The starting design is an 80-residue helical minibinder that rests its first two helices against an Mss4-like protein from Debaryomycetaceae. Nothing here is measured: all structures and outcomes are computed predictions.

Target: MTIASIDNIDLSSQFIDNHKSIVLRCPFQNCRTRIIPYSNKLQFVEIKNAPNCVEISRYSSESDSTPATPQLPANSKEFYQVNDVWDFDNIGVSRPSKELLQREPIVAANDEHIEIERLLICSECEKGPLGFAGILKGAEKEHTNLQYFLGRDSVLYDY

Starting design: MDREDVKKFLEKFRRYYPGWKKLSEEELKELFREVIRENRPLLMAFLDDVETDEEFEKFVEEMVDAMMEELKEQLKEENQ

Backbone model:
Amino acid sequence: MTIASIDNIDLSSQFIDNHKSIVLRCPFQNCRTRIIPYSNKLQFVEIKNAPNCVEISRYSSESDSTPATPQLPANSKEFYQVNDVWDFDNIGVSRPSKELLQREPIVAANDEHIEIERLLICSECEKGPLGFAGILKGAEKEHTNLQYFLGRDSVLYDY
Amino acid sequence: MDREDVKKFLEKFRRYYPGWKKLSEEELKELFREVIRENRPLLMAFLDDVETDEEFEKFVEEMVDAMMEELKEQLKEENQ
């Protein structure tokens, strides 16, 4: 029964050293549905100019306080890249929007430019954004080319 | 959605509903409908041209048929 924000868990120690099964969960009160199990498939990436996603880490402390209501940060930077939507236990994907499509591409690993078109939300409570999805600049605009980026600070860690 | 996506959805279903083998064919189809509807938010990644509930329900029936066909093929392979 341990559920924590990213600032209150040592992922490497718990996942590798203690062999914990870690589940990423919806950050919203009265939801907490499973989003995706933590695994080596979740590759950490830093993204410049990403859309802001809800975040809970800045309101967490070392105290046993109740997790704060998720709020939008000024600048979301840290994500897990997920290349197969079927790896999610639960996730919602928005329709493409003109606002997102007009953004400058973000720069992901290896200077890859990703054209953002969709936001990720919790499929159960429909709140978010928890992340975003986009397609590599120059690639065909097909669903199979979508790459998904889940906010590292946008989920709770159940271990 | 292509055949691989149907396989992946069916694989997810089999993990979460282990009692499915006890269902009649009609009961299983109804469960597939319910699960597909529950996953509509995820399925929107594939369904840009589906705008109305009626269009989505048509997709649901098509997807149920695809899932039943794939399940039957998987069962044949398991029984060899």
């Amino acid at each position: 029964m341990t559920i924590a924000s990213i600032d209150n868990i040592d992922l490497s120690s718990q996942f590798i050293d203690n062999h914990k099964s870690i589940v990423l969960r919806c950050p919203f009160q009265n939801c907490r549905t499973r989003i995706i199990p933590y695994s080596n498939k979740l590759q950490f990436v830093e993204i410049k100019n990403a859309p802001n996603c809800v975040e809970i880490s800045r309101y967490s402390s070392e105290s046993d306080s109740t997790p704060a209501t998720p709020q939008l940060p000024a600048n979301s930077k840290e994500f897990y890249q997920v290349n197969d939507v079927w790896d999610f236990d639960n996730i919602g994907v928005s329709r493409p929007s003109k606002e997102l499509l007009q953004r400058e591409p973000i720069v992901a690993a290896n200077d890859e430019h990703i054209e953002i078109e969709r936001l990720l939300i919790c499929s159960e409570c429909e709140k978010g954004p928890l992340g975003f999805a986009g397609i590599l600049k120059g690639a065909e605009k097909e669903h199979t080319n979508l790459q998904y980026f889940l906010g590292r600070d946008s989920v709770l860690y159940d271990y | 959605m292509d055949r691989e996506d149907v396989k992946k959805f069916l694989e997810k279903f089999r993990r979460y509903y282990p009692g499915w083998k006890k269902l009649s064919e009609e009961e299983l189809k109804e469960l597939f409908r319910e699960v597909i509807r529950e996953n509509r938010p995820l399925l929107m990644a594939f369904l840009d041209d589906v705008e109305t509930d009626e269009e989505f329900e048509k997709f649901v029936e098509e997807m149920v048929d695809a899932m039943m066909e794939e399940l039957k093929e998987q069962l044949k392979e398991e029984n060899q």

Binder residues M1, D5, K8, F9, L42 and F46 gather around target W86. K8 also forms a salt bridge with target D84, while K12 and Y16 hydrogen-bond to target D89. In helix 2, P41 and L42 pair backbone to backbone with target V93 and I91. M44 and the loop after that helix meet target R95 and R118.

As a variant of the starting design, Y16Q/M44Q/V50I is predicted to be a stronger binder. Q16 gives up the hydrogen bond to target D89. Q44 keeps target R95, trading a backbone bond to R118 for contact with V93, and I50 retains the backbone bond to R95. Binder L43 now meets target W86, while A45 and F46 leave target V93 and V85. No change can be credited alone, and all three carry forward as the working design.

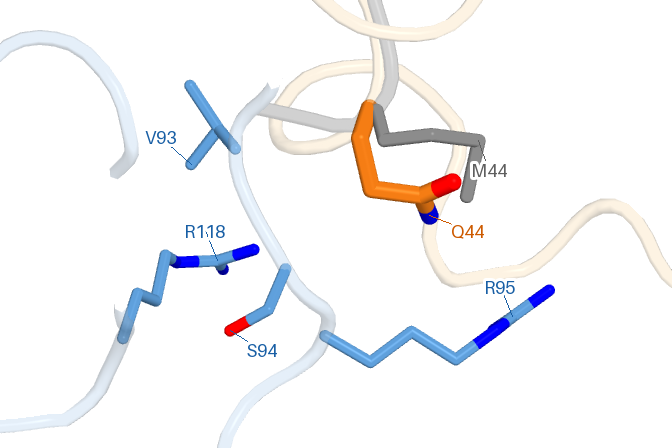
M44Q beside target V93, R95 and R118, with the old side chain gray, the new one orange and target residues blue. Dashes in these pictures mark polar contacts in a single prediction; the text counts only contacts that most of the models share.

Swapping in F9Y/L42H/L43W is expected to leave the binder far weaker. All three original side chains lie against target W86, and the variant has no reliable placement. Added polarity and bulk probably suit this hydrophobic cluster poorly.

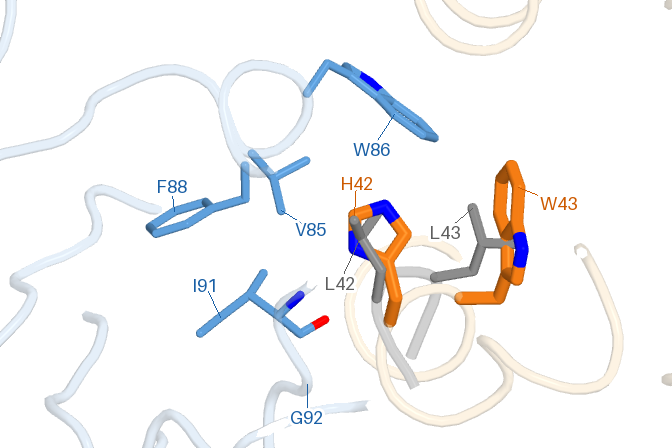
L42H and L43W near target V85, W86, F88 and I91.

The L43M variant's computed binding outperforms that of the working design. Methionine keeps the leucine's contact with target W86, while binder L42 gains target F88 and K12 bonds to the F88 backbone. A flexible, unbranched side chain may let its neighbours settle more closely. L43M joins the working design.

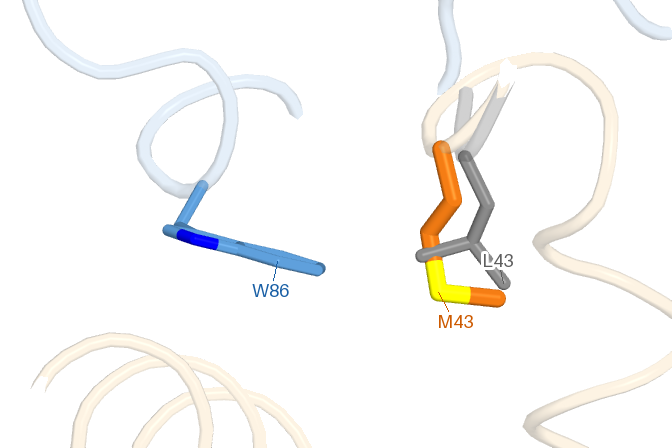
L43M beside target W86.

As a variant of the working design, D5L/L42S/Q44D is predicted to bind far more weakly. Its pose is uncertain, but leucine cannot make the D5 side chain's hydrogen bond to target W86. Serine is also likely too small and polar to replace L42 against target V85, W86, F88 and I91.

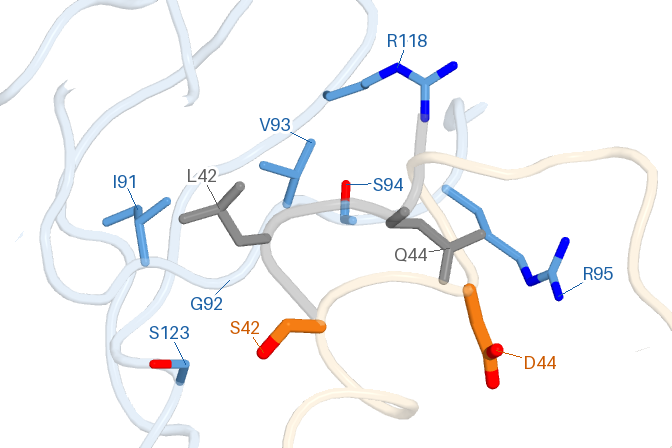
L42S and Q44D near target I91, V93 and R95, with the variant laid onto the earlier design's pose.

Introducing K8E/A45S/F46N leaves a far weaker binder in the prediction, with no dependable pose. K8E puts a negative charge where lysine pairs with target D84, and F46N removes the ring lying against target W86 and H143. Either could outweigh the change at A45, which only grazes the target.

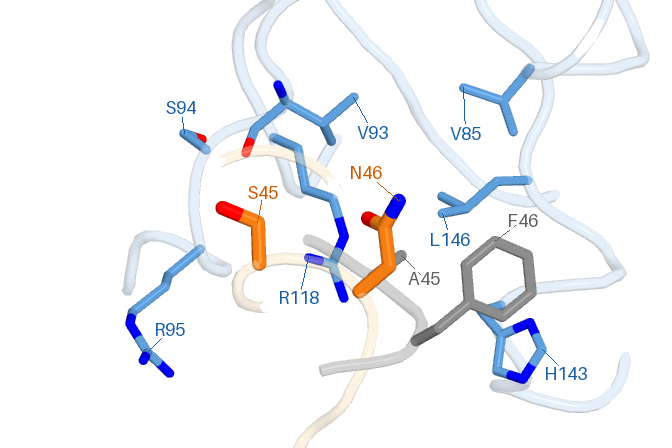
F46N and A45S near target V85, R118 and H143, superimposed on the earlier design's pose.

The F46M variant's modelled binding falls far below that of the working design. This change alone leaves the binder without a convincing placement. Methionine is still hydrophobic, so the site between target W86 and H143 seems to need the shape of the flat phenylalanine ring.

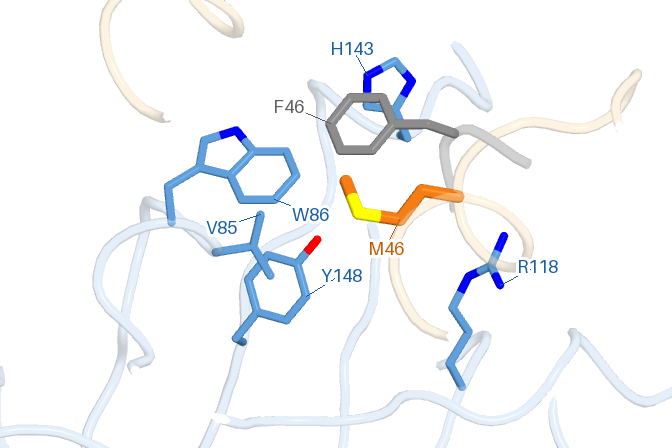
F46M among target V85, W86 and H143.

As a variant of the working design, W20F/E25D/N79G is computed to be a much weaker binder. None of these positions, in a loop, helix 2 and helix 3 respectively, holds a steady target contact before or after. Elsewhere, binder K8, K12 and L42 lose packing against target D84, D89 and F88. A45 regains target V93, and the Q44 and L47 backbones bond to target R118. An indirect effect through the binder's fold is plausible, but the contacts do not establish the cause.

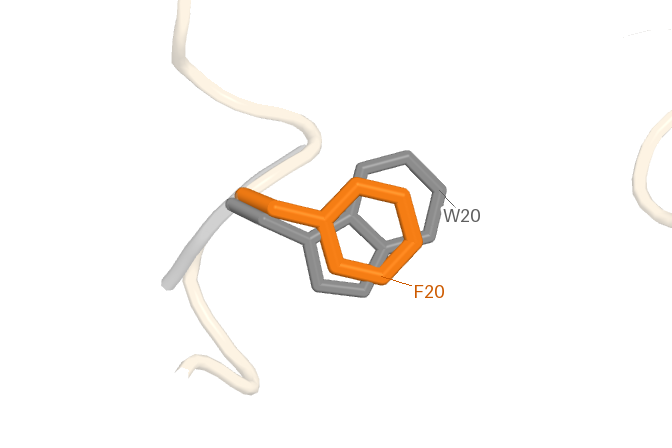
W20F, with the old binder laid onto the new pose and no target residue near enough to draw.

Swapping in F9V/Q44Y/F46T is predicted to weaken binding greatly. Both phenylalanines against target W86 give way to small, branched residues, and a bulky ring replaces the glutamine beside target V93 and R95. No trustworthy pose emerges, and the loss of F46 may be reason enough.

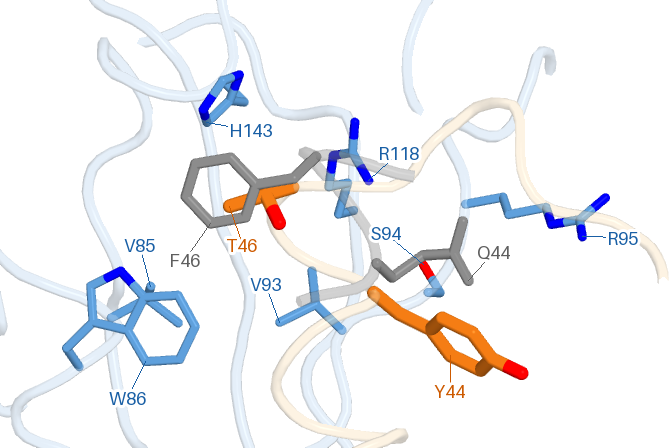
Q44Y and F46T near target W86, V93, R95 and H143.

The F9H/L42F/F46Y variant greatly underperforms the working design in predicted binding. Its new contacts cannot be assigned. All three positions now carry rings, which suggests that aromatic character alone does not satisfy the surface around target W86.

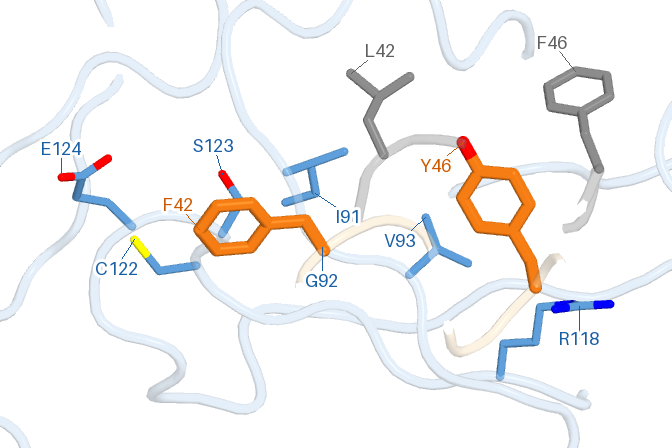
L42F and F46Y near target I91, V93 and R118, overlaid on the earlier design's pose.

As a variant of the working design, K8H/A45D/I50A is expected to be a far weaker binder, and its placement is unresolved. A45 and I50 touch the target only lightly beforehand. Mostly neutral histidine is probably a poor partner for target D84, and aspartate at 45 may unsettle helix 2.

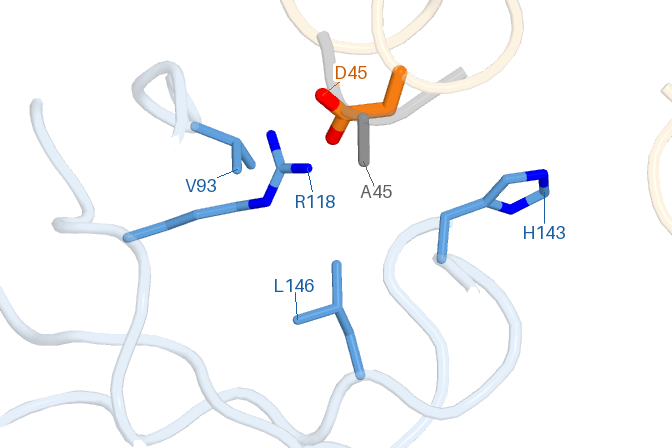
A45D near target V93, R118, H143 and L146, with the variant set onto the earlier design's pose.

Bringing in E38K/Q44M/K76E leaves computed binding far weaker. Positions 38 and 76 make no lasting target contact either way. M44 drops target V93 and recovers its backbone bond to R118, while binder A45 and F46 regain target V93 and V85, and L42 loses target F88. This return toward the starting arrangement hints that glutamine is preferable at 44, though the change is not isolated.

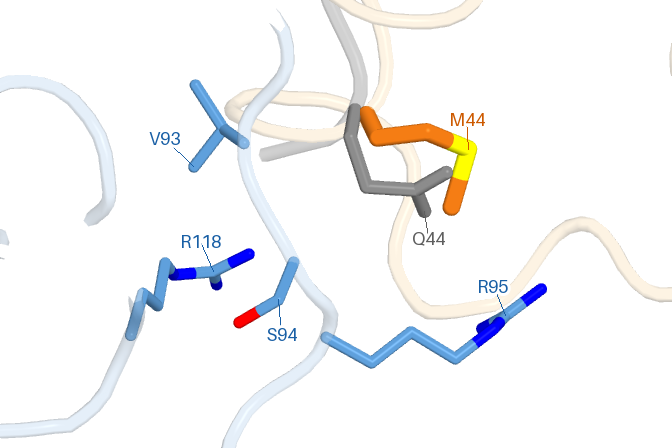
Q44M beside target V93, R95 and R118.

The D5I/N39H/F46L variant's predicted binding trails the working design's by a wide margin. N39 only brushes target D89, whereas D5 and F46 both engage target W86. With no settled pose to inspect, the missing hydrogen-bonding group and ring are the likelier causes.

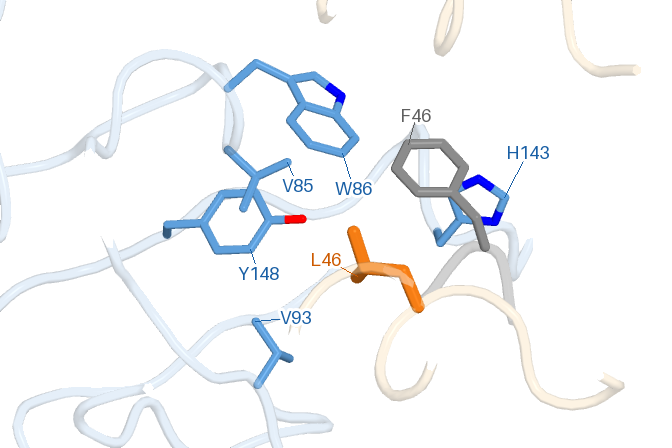
F46L among target V85, W86 and H143.

As a variant of the working design, D5L/F9L/L42F is modelled as a far weaker binder. It keeps F46 yet cannot be placed reliably. Every replacement is hydrophobic, so target W86 appears to need particular shapes around it, and perhaps the polar bond from D5.

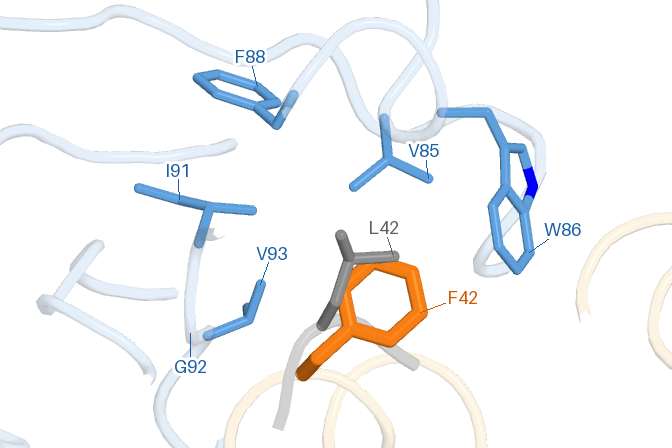
L42F near target V85, W86, F88 and I91.

Swapping in E11K/M43L/F46P is expected to leave the binder much weaker. E11 has no stable target contact, and M43L undoes an earlier gain beside target W86. Proline removes the F46 ring and may distort helix 2, which could explain why no clear pose forms.

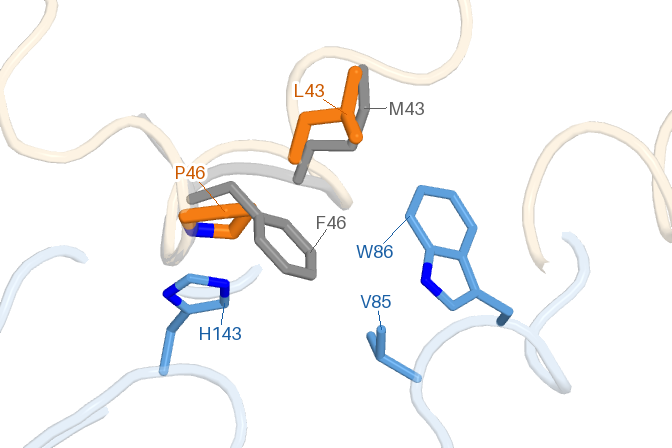
F46P and M43L beside target V85, W86 and H143.

The K8F/F9A/P41E variant's computed binding falls well short of the working design's, and its position on the target is uncertain. It removes the charge facing target D84, a ring against W86 and the proline resting on S123. Any of these losses could contribute.

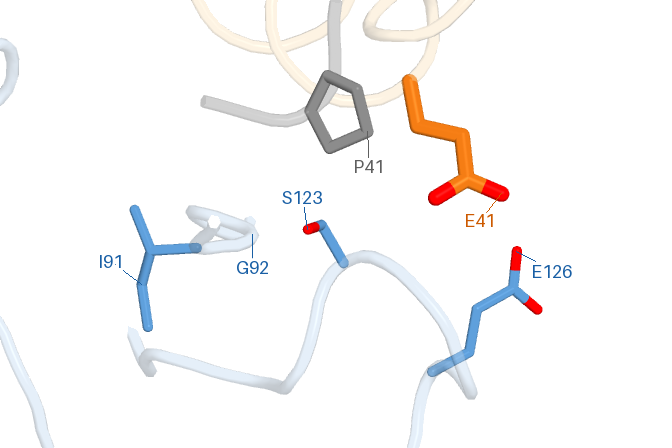
P41E near target I91, S123 and E126, superimposed on the earlier design's pose.

As a variant of the working design, D2N/E38K/A66V is predicted to be a stronger binder. None of the original residues contacts the target steadily. N2 now skims target T144, K38 skims target N90, and V66 in helix 3 stays off the interface, while binder F46 regains target V85. These small shifts do not clearly explain the gain, and E38K also occurs in a variant predicted to be far weaker. All three changes are kept.

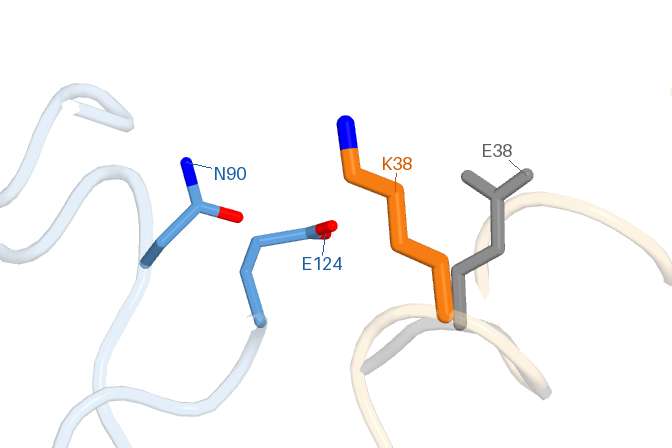
E38K near target N90 and E124.

The best design overall carries D2N/Y16Q/E38K/L43M/M44Q/V50I/A66V. It is predicted to bind far better than the start, with a confidently modelled interface.

Final design: MNREDVKKFLEKFRRQYPGWKKLSEEELKELFREVIRKNRPLMQAFLDDIETDEEFEKFVEEMVDVMMEELKEQLKEENQ

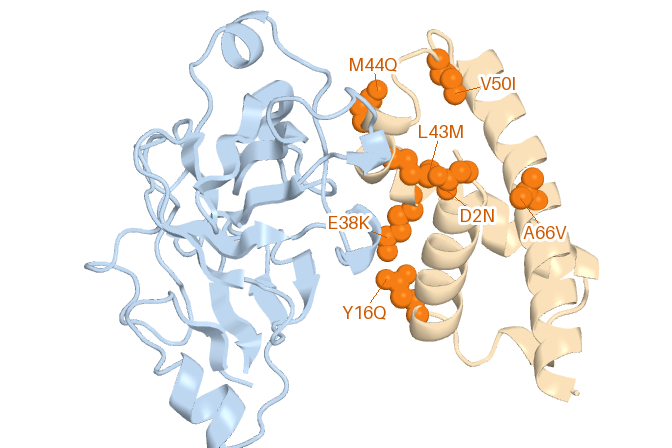
The whole final complex, with the target pale blue, the binder pale orange and side chains that differ from the start as orange spheres.

The predictions favor a binder that surrounds target W86 with closely fitted hydrophobic side chains: phenylalanine at 9 and 46, leucine at 42 and methionine at 43. Single changes support the ring at 46 and the flexible chain at 43, while the other preferences rest on grouped changes and modelled contacts. Around this core, the favored design has D5 bonding to target W86, a positive K8 facing target D84, and K12 reaching the target's F88 and D89 backbones. It keeps P41 and L42 paired with the target backbone, a neutral, polar Q44 beside target V93 and R95, and an acidic D48 against target R118.

The predictions argue against replacing F46, even with another hydrophobic residue, and less directly against changing size or polarity at 9 and 42 or removing the charges at 5 and 8. Positions away from the interface also deserve care, since changes there can move predicted binding in either direction.